# Fitting a minibinder to an HTH-type transcriptional regulator

The binder covers a mostly helical surface on an HTH-type transcriptional regulator from Gordonia. Leucines, valines and an isoleucine make much of this patch hydrophobic, while charged side chains, tyrosines and small polar residues offer salt bridges and hydrogen bonds.

Target sequence, possibly a single domain: MPLDPAAPPDSERLAPVHRLLVLAEQYPEVYRILVGRSTGGMVLRSTRDLVERLLTEQMAGRLEVAEQDFAATIAFLSWGVVGMQAAIADSGGALTARRAYDIVAGLLAPAEP

Starting minibinder, 82 residues: SPSAYEKFINDVHVKASAGIFSGDKVDFKEEFKKLYEKAKKEAKDKEELKLIEEAYKKFIKLTGSIKDFKKDLHKEFKEYLQ

Structure prediction before any mutation:
């Protein structure tokens, strides 16, 4: 069953990002553990490392970046996604996964002339 | 240095995250109970023991959500979590 029936289709380049954001929306109290700063940030770093690993695999061929820039782009994106997951979890429902995804997608869109 | 309360919170957070990311089945209630019993022995006074107990009750209430989250995470990303 889909976690969000309005979810972008799998063919959309940032669909893996939306799937990660939906988890924070569905399980905010669990995500507060995962993105908390306990243990000097050890848990947070572990969560970020997992997100980075998932995005490395799932964003291959989906980003319009030079091959040499891919790893740095994923490192940046993984921190951004974790930050957005924290914002969703702390929002009390005010920030949805869809709105958060639109923000991320908008920030990553190429500039228009 | 961390208090017994702070150490308990940290230990639960570490155990929960490790268990969530693992492909192995984890009995979160049993694992949190073990951490709670250890923290009770280290509590400085009755006030700290009360804080530890209150946190433990909250974590136990969360174990259902933790289990469900783990299930959904692994369903979405199974091949990448091993």
């Amino acid at each position: 069953m889909p976690l969000d029936p309005a979810a972008p289709p799998d063919s959309e380049r940032l669909a893996p990002v939306h799937r990660l954001l939906v988890l924070a929306e569905q399980y905010p109290e669990v995500y507060r553990i995962l993105v908390g700063r306990s243990t000097g940030g050890m848990v947070l770093r572990s969560t970020r490392d997992l997100v980075e690993r998932l995005l490395t695999e799932q964003m291959a061929g989906r980003l319009e970046v030079a091959e040499q820039d891919f790893a740095a782009t994923i490192a940046f994106l993984s921190w951004g996604v974790v930050g957005m997951q924290a914002a969703i979890a702390d929002s009390g429902g005010a920030l949805t996964a869809r709105r958060a995804y639109d923000i991320v997608a908008g920030l990553l869109a190429p500039a228009e002339p | 240095s961390p208090s017994a309360y702070e150490k308990f919170i940290n230990d639960v957070h570490v155990k929960a995250s490790a268990g969530i990311f693992s492909g192995d089945k984890v009995d979160f209630k049993e694992e949190f109970k073990k951490l709670y019993e250890k923290a009770k022995k280290e509590a400085k006074d009755k006030e700290e023991l009360k804080l530890i107990e209150e946190a433990y009750k909250k974590f136990i209430k969360l174990t259902g959500s933790i289990k469900d989250f783990k299930k959904d995470l692994h369903k979405e990303f199974k091949e990448y979590l091993q």

All structures and binding effects here come from computation, not measurement.

The binder uses its first and third helices. On helix 1, Asn10 and His13 hydrogen-bond to a target loop at Thr39 and Ser38, respectively, and Phe21 lies against target Leu34, Ser46, Thr47 and Leu50. On helix 3, Phe69 nestles among target Leu23, Tyr27, Val30, Tyr31 and Leu34, while Phe77 and Tyr80 cover the area around target Leu54. Every replacement is made in the binder, on the best design so far.

## 1. Phe21Ser/Phe69Thr/Tyr80Trp

Were the binder to take on Phe21Ser/Phe69Thr/Tyr80Trp, the predicted result would be a large loss of binding. The mutant cannot be placed reliably on the target. Two rings that cover hydrophobic surface give way to small polar side chains, a plausible cause, although the bulkier tryptophan may also contribute.

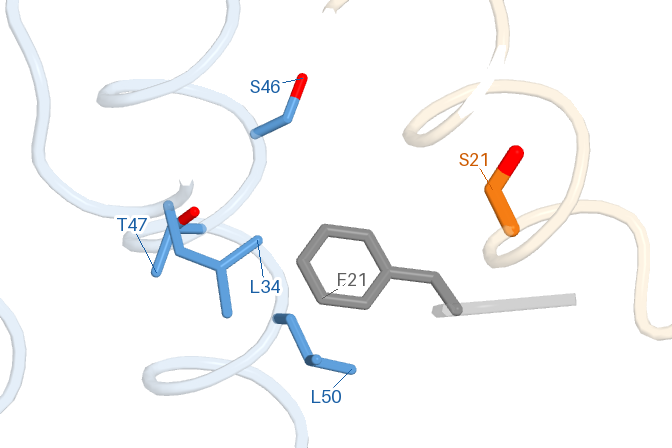
Phe21Ser laid onto the earlier pose, with the old side chain gray, the new one orange, and target Leu34, Ser46, Thr47 and Leu50 blue. Dashes in these pictures mark polar contacts in a single prediction; a bond that most other predictions lack is treated as absent in the text.

## 2. Ile66Val/Phe69Tyr/Leu81Glu

Ile66Val/Phe69Tyr/Leu81Glu likely makes a looser binder than the starting design. Tyr69 keeps the old ring's neighbors and adds a hydrogen bond to target Tyr31, but Glu81 gives up leucine's contact with target Leu50, and Val66 only grazes target Val30. Lost packing may outweigh the new bond.

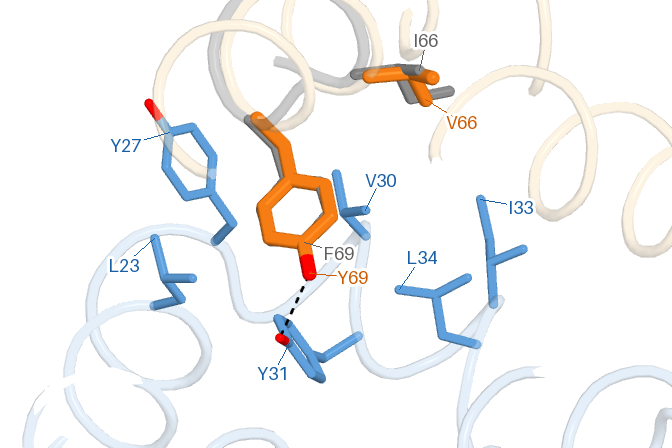
Phe69Tyr and Ile66Val among target Leu23, Tyr27, Val30, Tyr31, Ile33 and Leu34.

## 3. Val14Asn/Ala16Asp/Phe21Met

If Val14Asn/Ala16Asp/Phe21Met goes ahead, the starting design is expected to remain by far the better binder. Met21 reaches target Ser46 and Leu50 but loses Leu34 and Thr47. Also on helix 1, Asn14 and Asp16 bring polar groups near target Val43 and Ile33, whose side chains cannot hydrogen-bond with them.

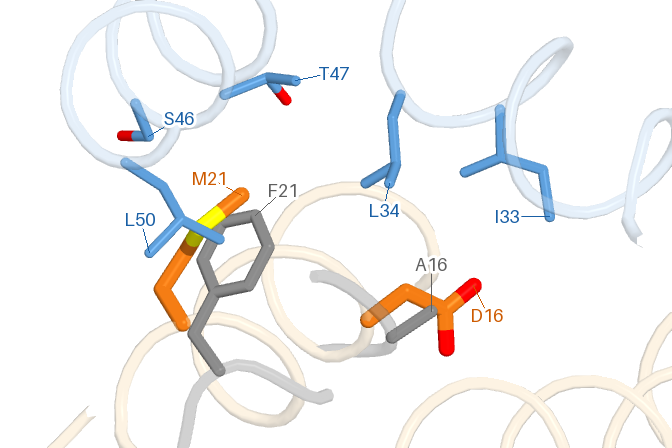
Phe21Met and Ala16Asp with target Ile33, Leu34, Ser46, Thr47 and Leu50.

## 4. Leu62Phe/Glu76Arg/Phe77Tyr

Against the target, the Leu62Phe/Glu76Arg/Phe77Tyr form is predicted to perform far worse than the starting design. No dependable complex emerges, leaving only the old contacts as clues. Glu76 forms a salt bridge with target Arg19, so arginine could turn attraction into repulsion. Tyr77 would also add a hydroxyl near target Leu20 and Leu54.

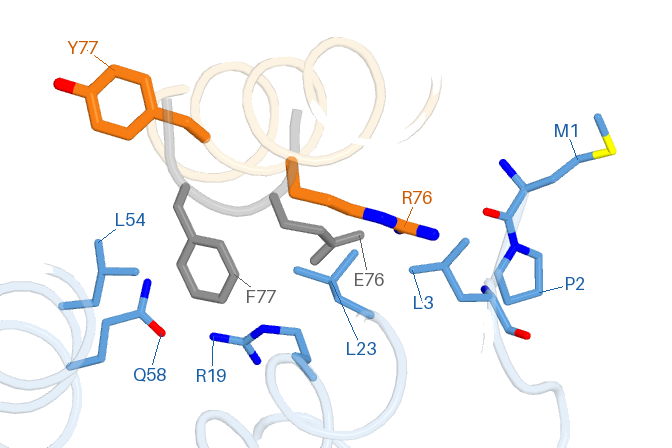
Phe77Tyr and Glu76Arg overlaid on the earlier pose, near target Arg19, Leu23, Leu54 and Gln58.

## 5. Asn10Arg/Val14Ile/Leu73Lys

Judged against the starting design, Asn10Arg/Val14Ile/Leu73Lys confers greatly diminished predicted binding. None of the new side chains holds a steady contact. Asn10's hydrogen bond to the backbone of target Thr39 disappears, as does Leu73's packing against target Leu23. A charged lysine probably suits that hydrophobic spot poorly.

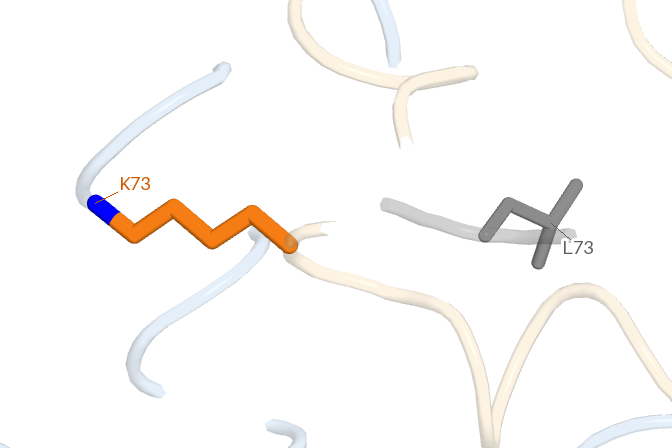
Leu73Lys with the old binder laid onto the new pose and no target residue close enough to draw.

## 6. Leu62Phe/Asp72Ala/Tyr80Leu

Were the binder to adopt Leu62Phe/Asp72Ala/Tyr80Leu, computed binding would fall sharply. Where this mutant sits is uncertain. Alanine cannot reproduce Asp72's hydrogen bond to target Tyr27, and the other replacements alter side chains that meet target Glu29 and Leu54, so the cause remains unresolved.

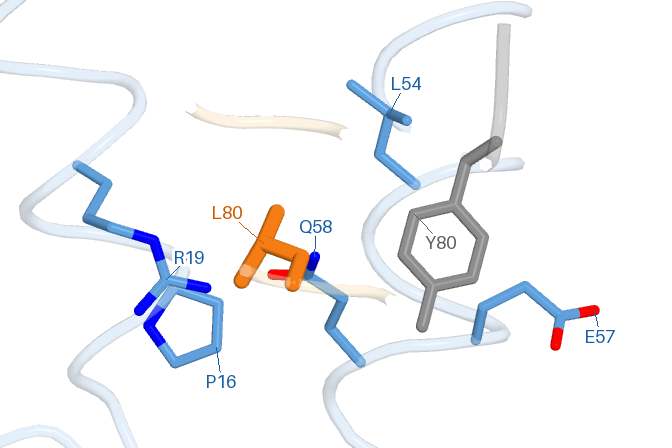
Tyr80Leu superimposed on the earlier pose, near target Leu54, Glu57 and Gln58.

## 7. Val14Leu/Ile20Val/Ser65Lys

Val14Leu/Ile20Val/Ser65Lys is predicted to make a tighter binder than the starting design. Where valine only brushes the surface, the longer Leu14 rests against target Met42 and Val43. On helix 3, Lys65 gains a salt bridge to target Glu29, while on helix 1 the shorter Val20 largely withdraws from target Leu34.

Better hydrophobic reach may help, but the individual effects cannot be separated. All three replacements are carried forward. In this new best design so far, Leu73 meets target Leu50, and Tyr80 only skims target Leu50 and Arg53.

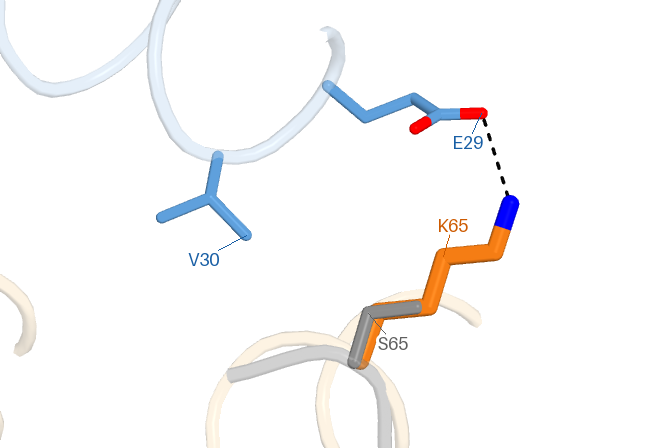
Ser65Lys beside target Glu29 and Val30.

## 8. Phe21Glu/Phe69Tyr/Asp72Ser

If Phe21Glu/Phe69Tyr/Asp72Ser is introduced, the best design so far is expected to stay well ahead. Tyr69 and Ser72 hydrogen-bond to target Tyr31 and Tyr27, respectively, yet Glu21 finds no stable partner and the binder shifts, losing contacts with target Ile33 and Val43. Exchanging a ring for a charge near target Leu50 plausibly unsettles helix 1.

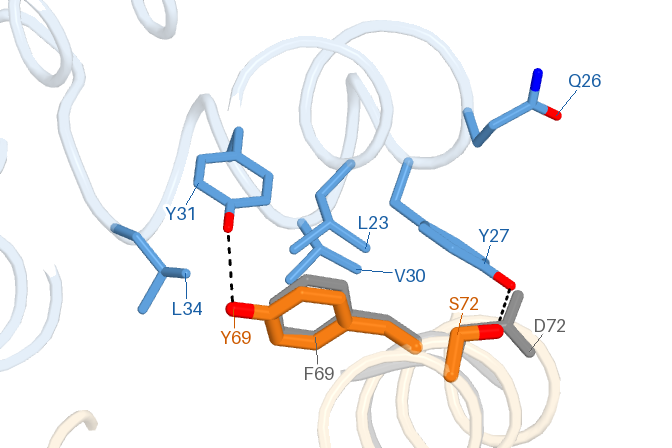
Phe69Tyr and Asp72Ser with target Leu23, Tyr27, Val30, Tyr31 and Leu34.

## 9. Asp72Pro/Leu73Phe/Tyr80Leu

Against the target, the Asp72Pro/Leu73Phe/Tyr80Leu form is computed to perform far worse than the best design so far. Its placement is unreliable. Pro72 would remove the hydrogen bond to target Tyr27 and, lacking a backbone amide hydrogen, could distort helix 3 amid its contact residues. That possibility makes the other two replacements hard to judge.

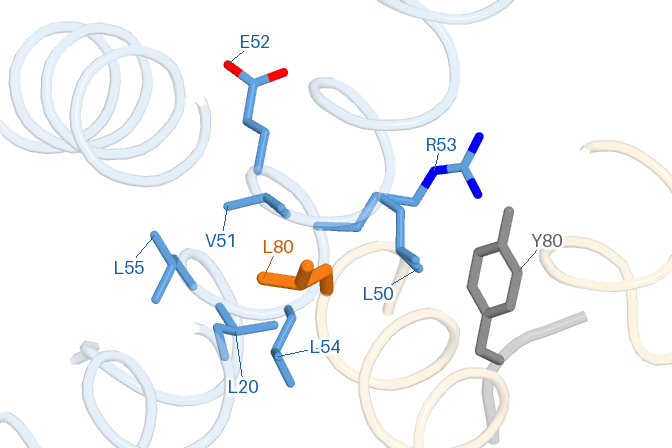
Tyr80Leu laid onto the earlier pose, near target Leu50, Arg53 and Leu54.

## 10. Leu62Val/Ile66Ser/Leu73Ala

Judged against the best design so far, Leu62Val/Ile66Ser/Leu73Ala confers much weaker predicted binding. No trustworthy arrangement is found. All three helix 3 side chains shrink, probably thinning the packing near target Glu29, Val30 and Leu50, and perhaps within the binder itself.

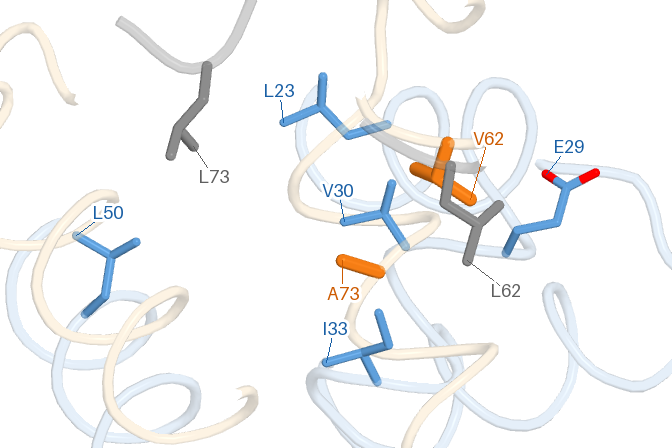
Leu62Val and Leu73Ala overlaid on the earlier pose, with target Leu23, Glu29, Val30, Ile33 and Leu50.

## 11. Leu14Ile/Ala16Ile/Val20Leu

Were the binder to take on Leu14Ile/Ala16Ile/Val20Leu, predicted binding would be essentially unchanged. Ile16 and Leu20 settle against target Ile33 and Leu34, and Ile14 trades target Val43 for Thr39, while Leu62 loses target Glu29. Helix 1 seems to tolerate these hydrophobic exchanges, but extra contacts need not bring a gain. The replacements are not kept.

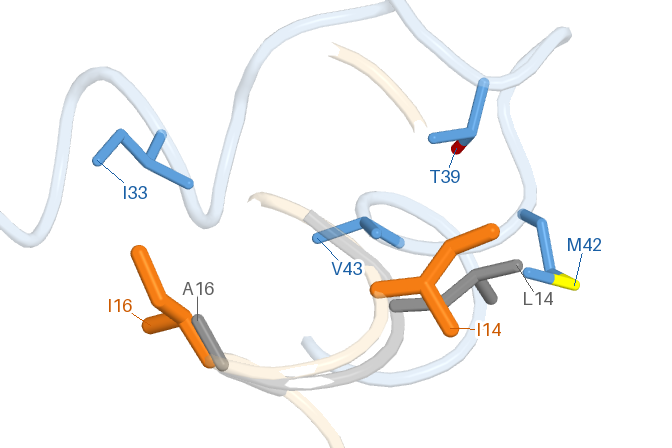
Leu14Ile and Ala16Ile with target Ile33, Thr39, Met42 and Val43.

## 12. Val20Leu/Asp68Pro/Tyr80Asn

Val20Leu/Asp68Pro/Tyr80Asn is expected to make a much looser binder than the best design so far. The modelled complex is too uncertain to read. Leu20 is tolerated in the preceding mutant, so suspicion falls on the others, particularly Pro68, which may disturb the backbone where Asp68 engages target Tyr27.

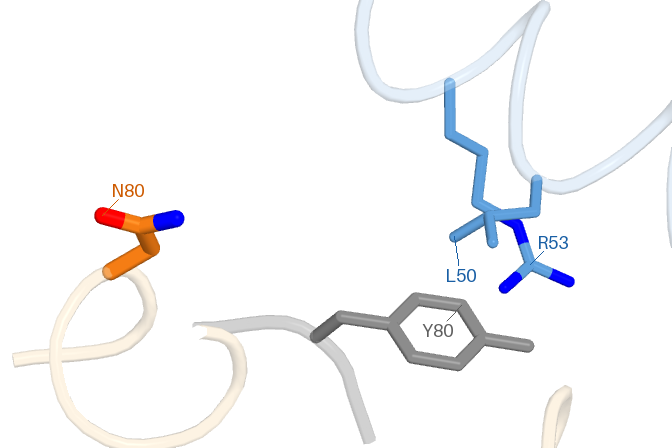
Tyr80Asn superimposed on the earlier pose, beside target Leu50 and Arg53.

## 13. His13Leu/Lys65Thr/Tyr80Arg

If His13Leu/Lys65Thr/Tyr80Arg goes ahead, the best design so far is predicted to remain the better binder. Leu13 preserves the contact with target Ile33, and Arg80 reaches target Glu57 without forming a salt bridge. Thr65 exchanges the bridge to target Glu29 for contact with target Tyr27. These mixed changes do not clearly explain the decline.

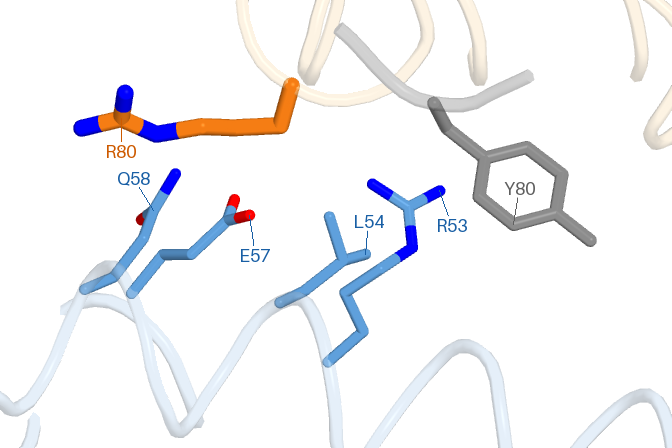
Tyr80Arg with target Arg53, Leu54, Glu57 and Gln58, the old binder laid onto the new pose.

## 14. Phe21Leu/Ile66His/Phe69Tyr

Against the target, the Phe21Leu/Ile66His/Phe69Tyr form is modelled as performing far worse than the best design so far. It has no convincing placement. His66 and Tyr69 would both add polarity around target Val30, which may be costly to bury, while Leu21 offers less surface than phenylalanine.

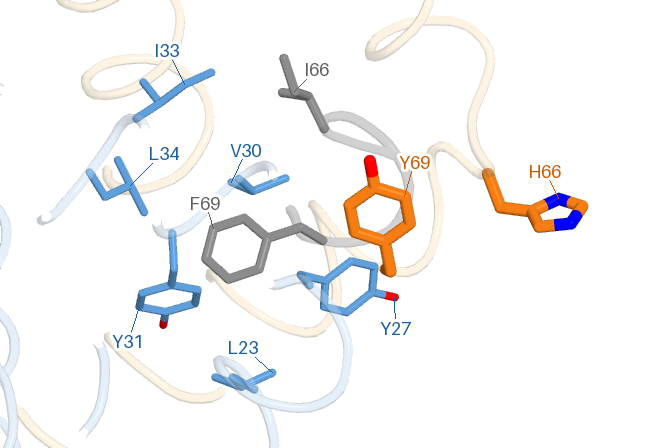
Phe69Tyr and Ile66His laid onto the earlier pose, among target Tyr27, Val30, Tyr31, Ile33 and Leu34.

## 15. Leu14Arg/Phe69Tyr/Leu73Ser

Judged against the best design so far, Leu14Arg/Phe69Tyr/Leu73Ser confers sharply diminished computed binding. Its contacts cannot be assigned with confidence. The leucines covering target Met42, Val43 and Leu50 become charged or polar residues, probably poor partners for those greasy side chains.

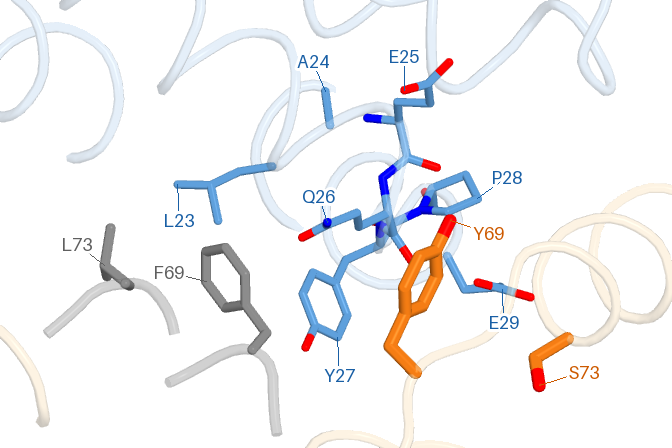
Phe69Tyr and Leu73Ser overlaid on the earlier pose, beside the target stretch from Leu23 to Glu29.

## 16. Ser17Phe/Leu73Phe/Tyr80Val

Were the binder to adopt Ser17Phe/Leu73Phe/Tyr80Val, the predicted result would be improved binding. On helix 1, Ser17 meets only target Val43, whereas Phe17 also spans target Leu34, Ser46 and Thr47, taking over the last two from Phe21. Phe73 keeps target Leu50 and adds Leu23 and Leu54. Val80 sits against target Leu54 and Glu57, where tyrosine had little purchase.

The broad rings plausibly fill hydrophobic space between the proteins, though no replacement is tested alone. Phe73 also occurs in mutant 9, suggesting that its companions cause the trouble there. All three replacements are carried forward.

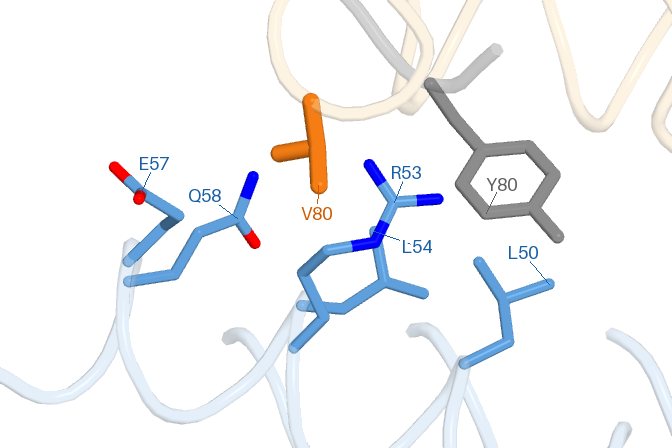
Tyr80Val with target Leu50, Arg53, Leu54, Glu57 and Gln58.

## 17. Ala16Ile/Phe21Leu/Lys65Pro

Ala16Ile/Phe21Leu/Lys65Pro likely leaves the binder neither tighter nor looser than the best design so far. Ile16 gains packing against target Ile33, Leu21 retains target Leu50 but loses Leu34, and Pro65 gives up the salt bridge to target Glu29. That bridge appears dispensable here, and Phe17 may lessen the need for a ring at position 21. The replacements are not kept.

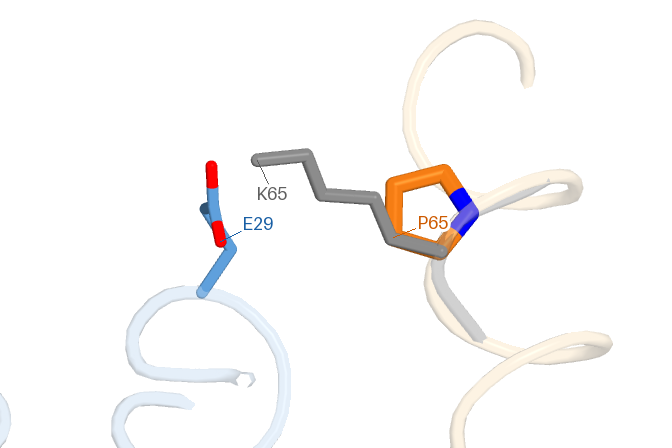
Lys65Pro beside target Glu29.

## What this target wants from a binder

The best design overall is mutant 16, which carries Val14Leu/Ser17Phe/Ile20Val/Ser65Lys/Leu73Phe/Tyr80Val. It is predicted to bind better than the start, with a confidently modelled interface.

Final sequence: SPSAYEKFINDVHLKAFAGVFSGDKVDFKEEFKKLYEKAKKEAKDKEELKLIEEAYKKFIKLTGKIKDFKKDFHKEFKEVLQ

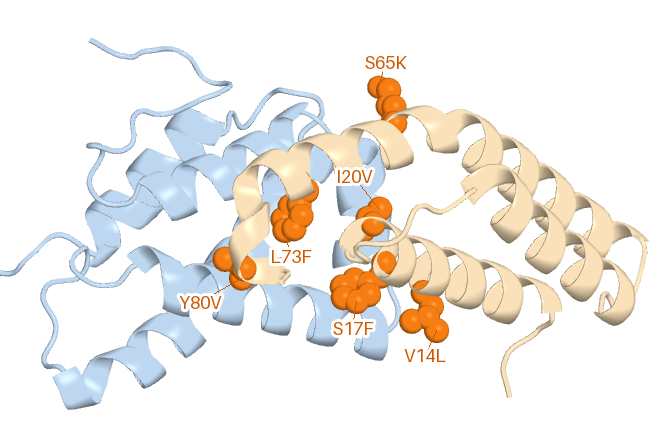
The whole final complex, with the target pale blue, the binder pale orange and side chains that differ from the start as orange spheres.

The predictions favor a broad hydrophobic face rich in phenylalanine. On helix 1, Phe17 and Phe21 together cover target Leu34, Val43, Ser46, Thr47 and Leu50, supported by leucine or isoleucine at position 14. On helix 3, Phe69 fills the site around target Val30 and Tyr31, while Phe73 and Phe77 cover target Leu23 and Leu54, with a compact valine alongside at position 80.

Around this face, the favored designs keep matched polar partners: Asp72 for target Tyr27 and Glu76 for target Arg19. Lys65 pairs with target Glu29 but seems optional.

The predictions disfavor mutants with small or charged side chains at binder positions 21 and 73, added polarity at 14, 66 or 69, a reversed charge at 76, or proline at 68 or 72, although proline is tolerated at 65. Every mutant containing Tyr69 fares worse, even when it gains a hydrogen bond. Because replacements always come in groups, these preferences for individual positions remain inferences.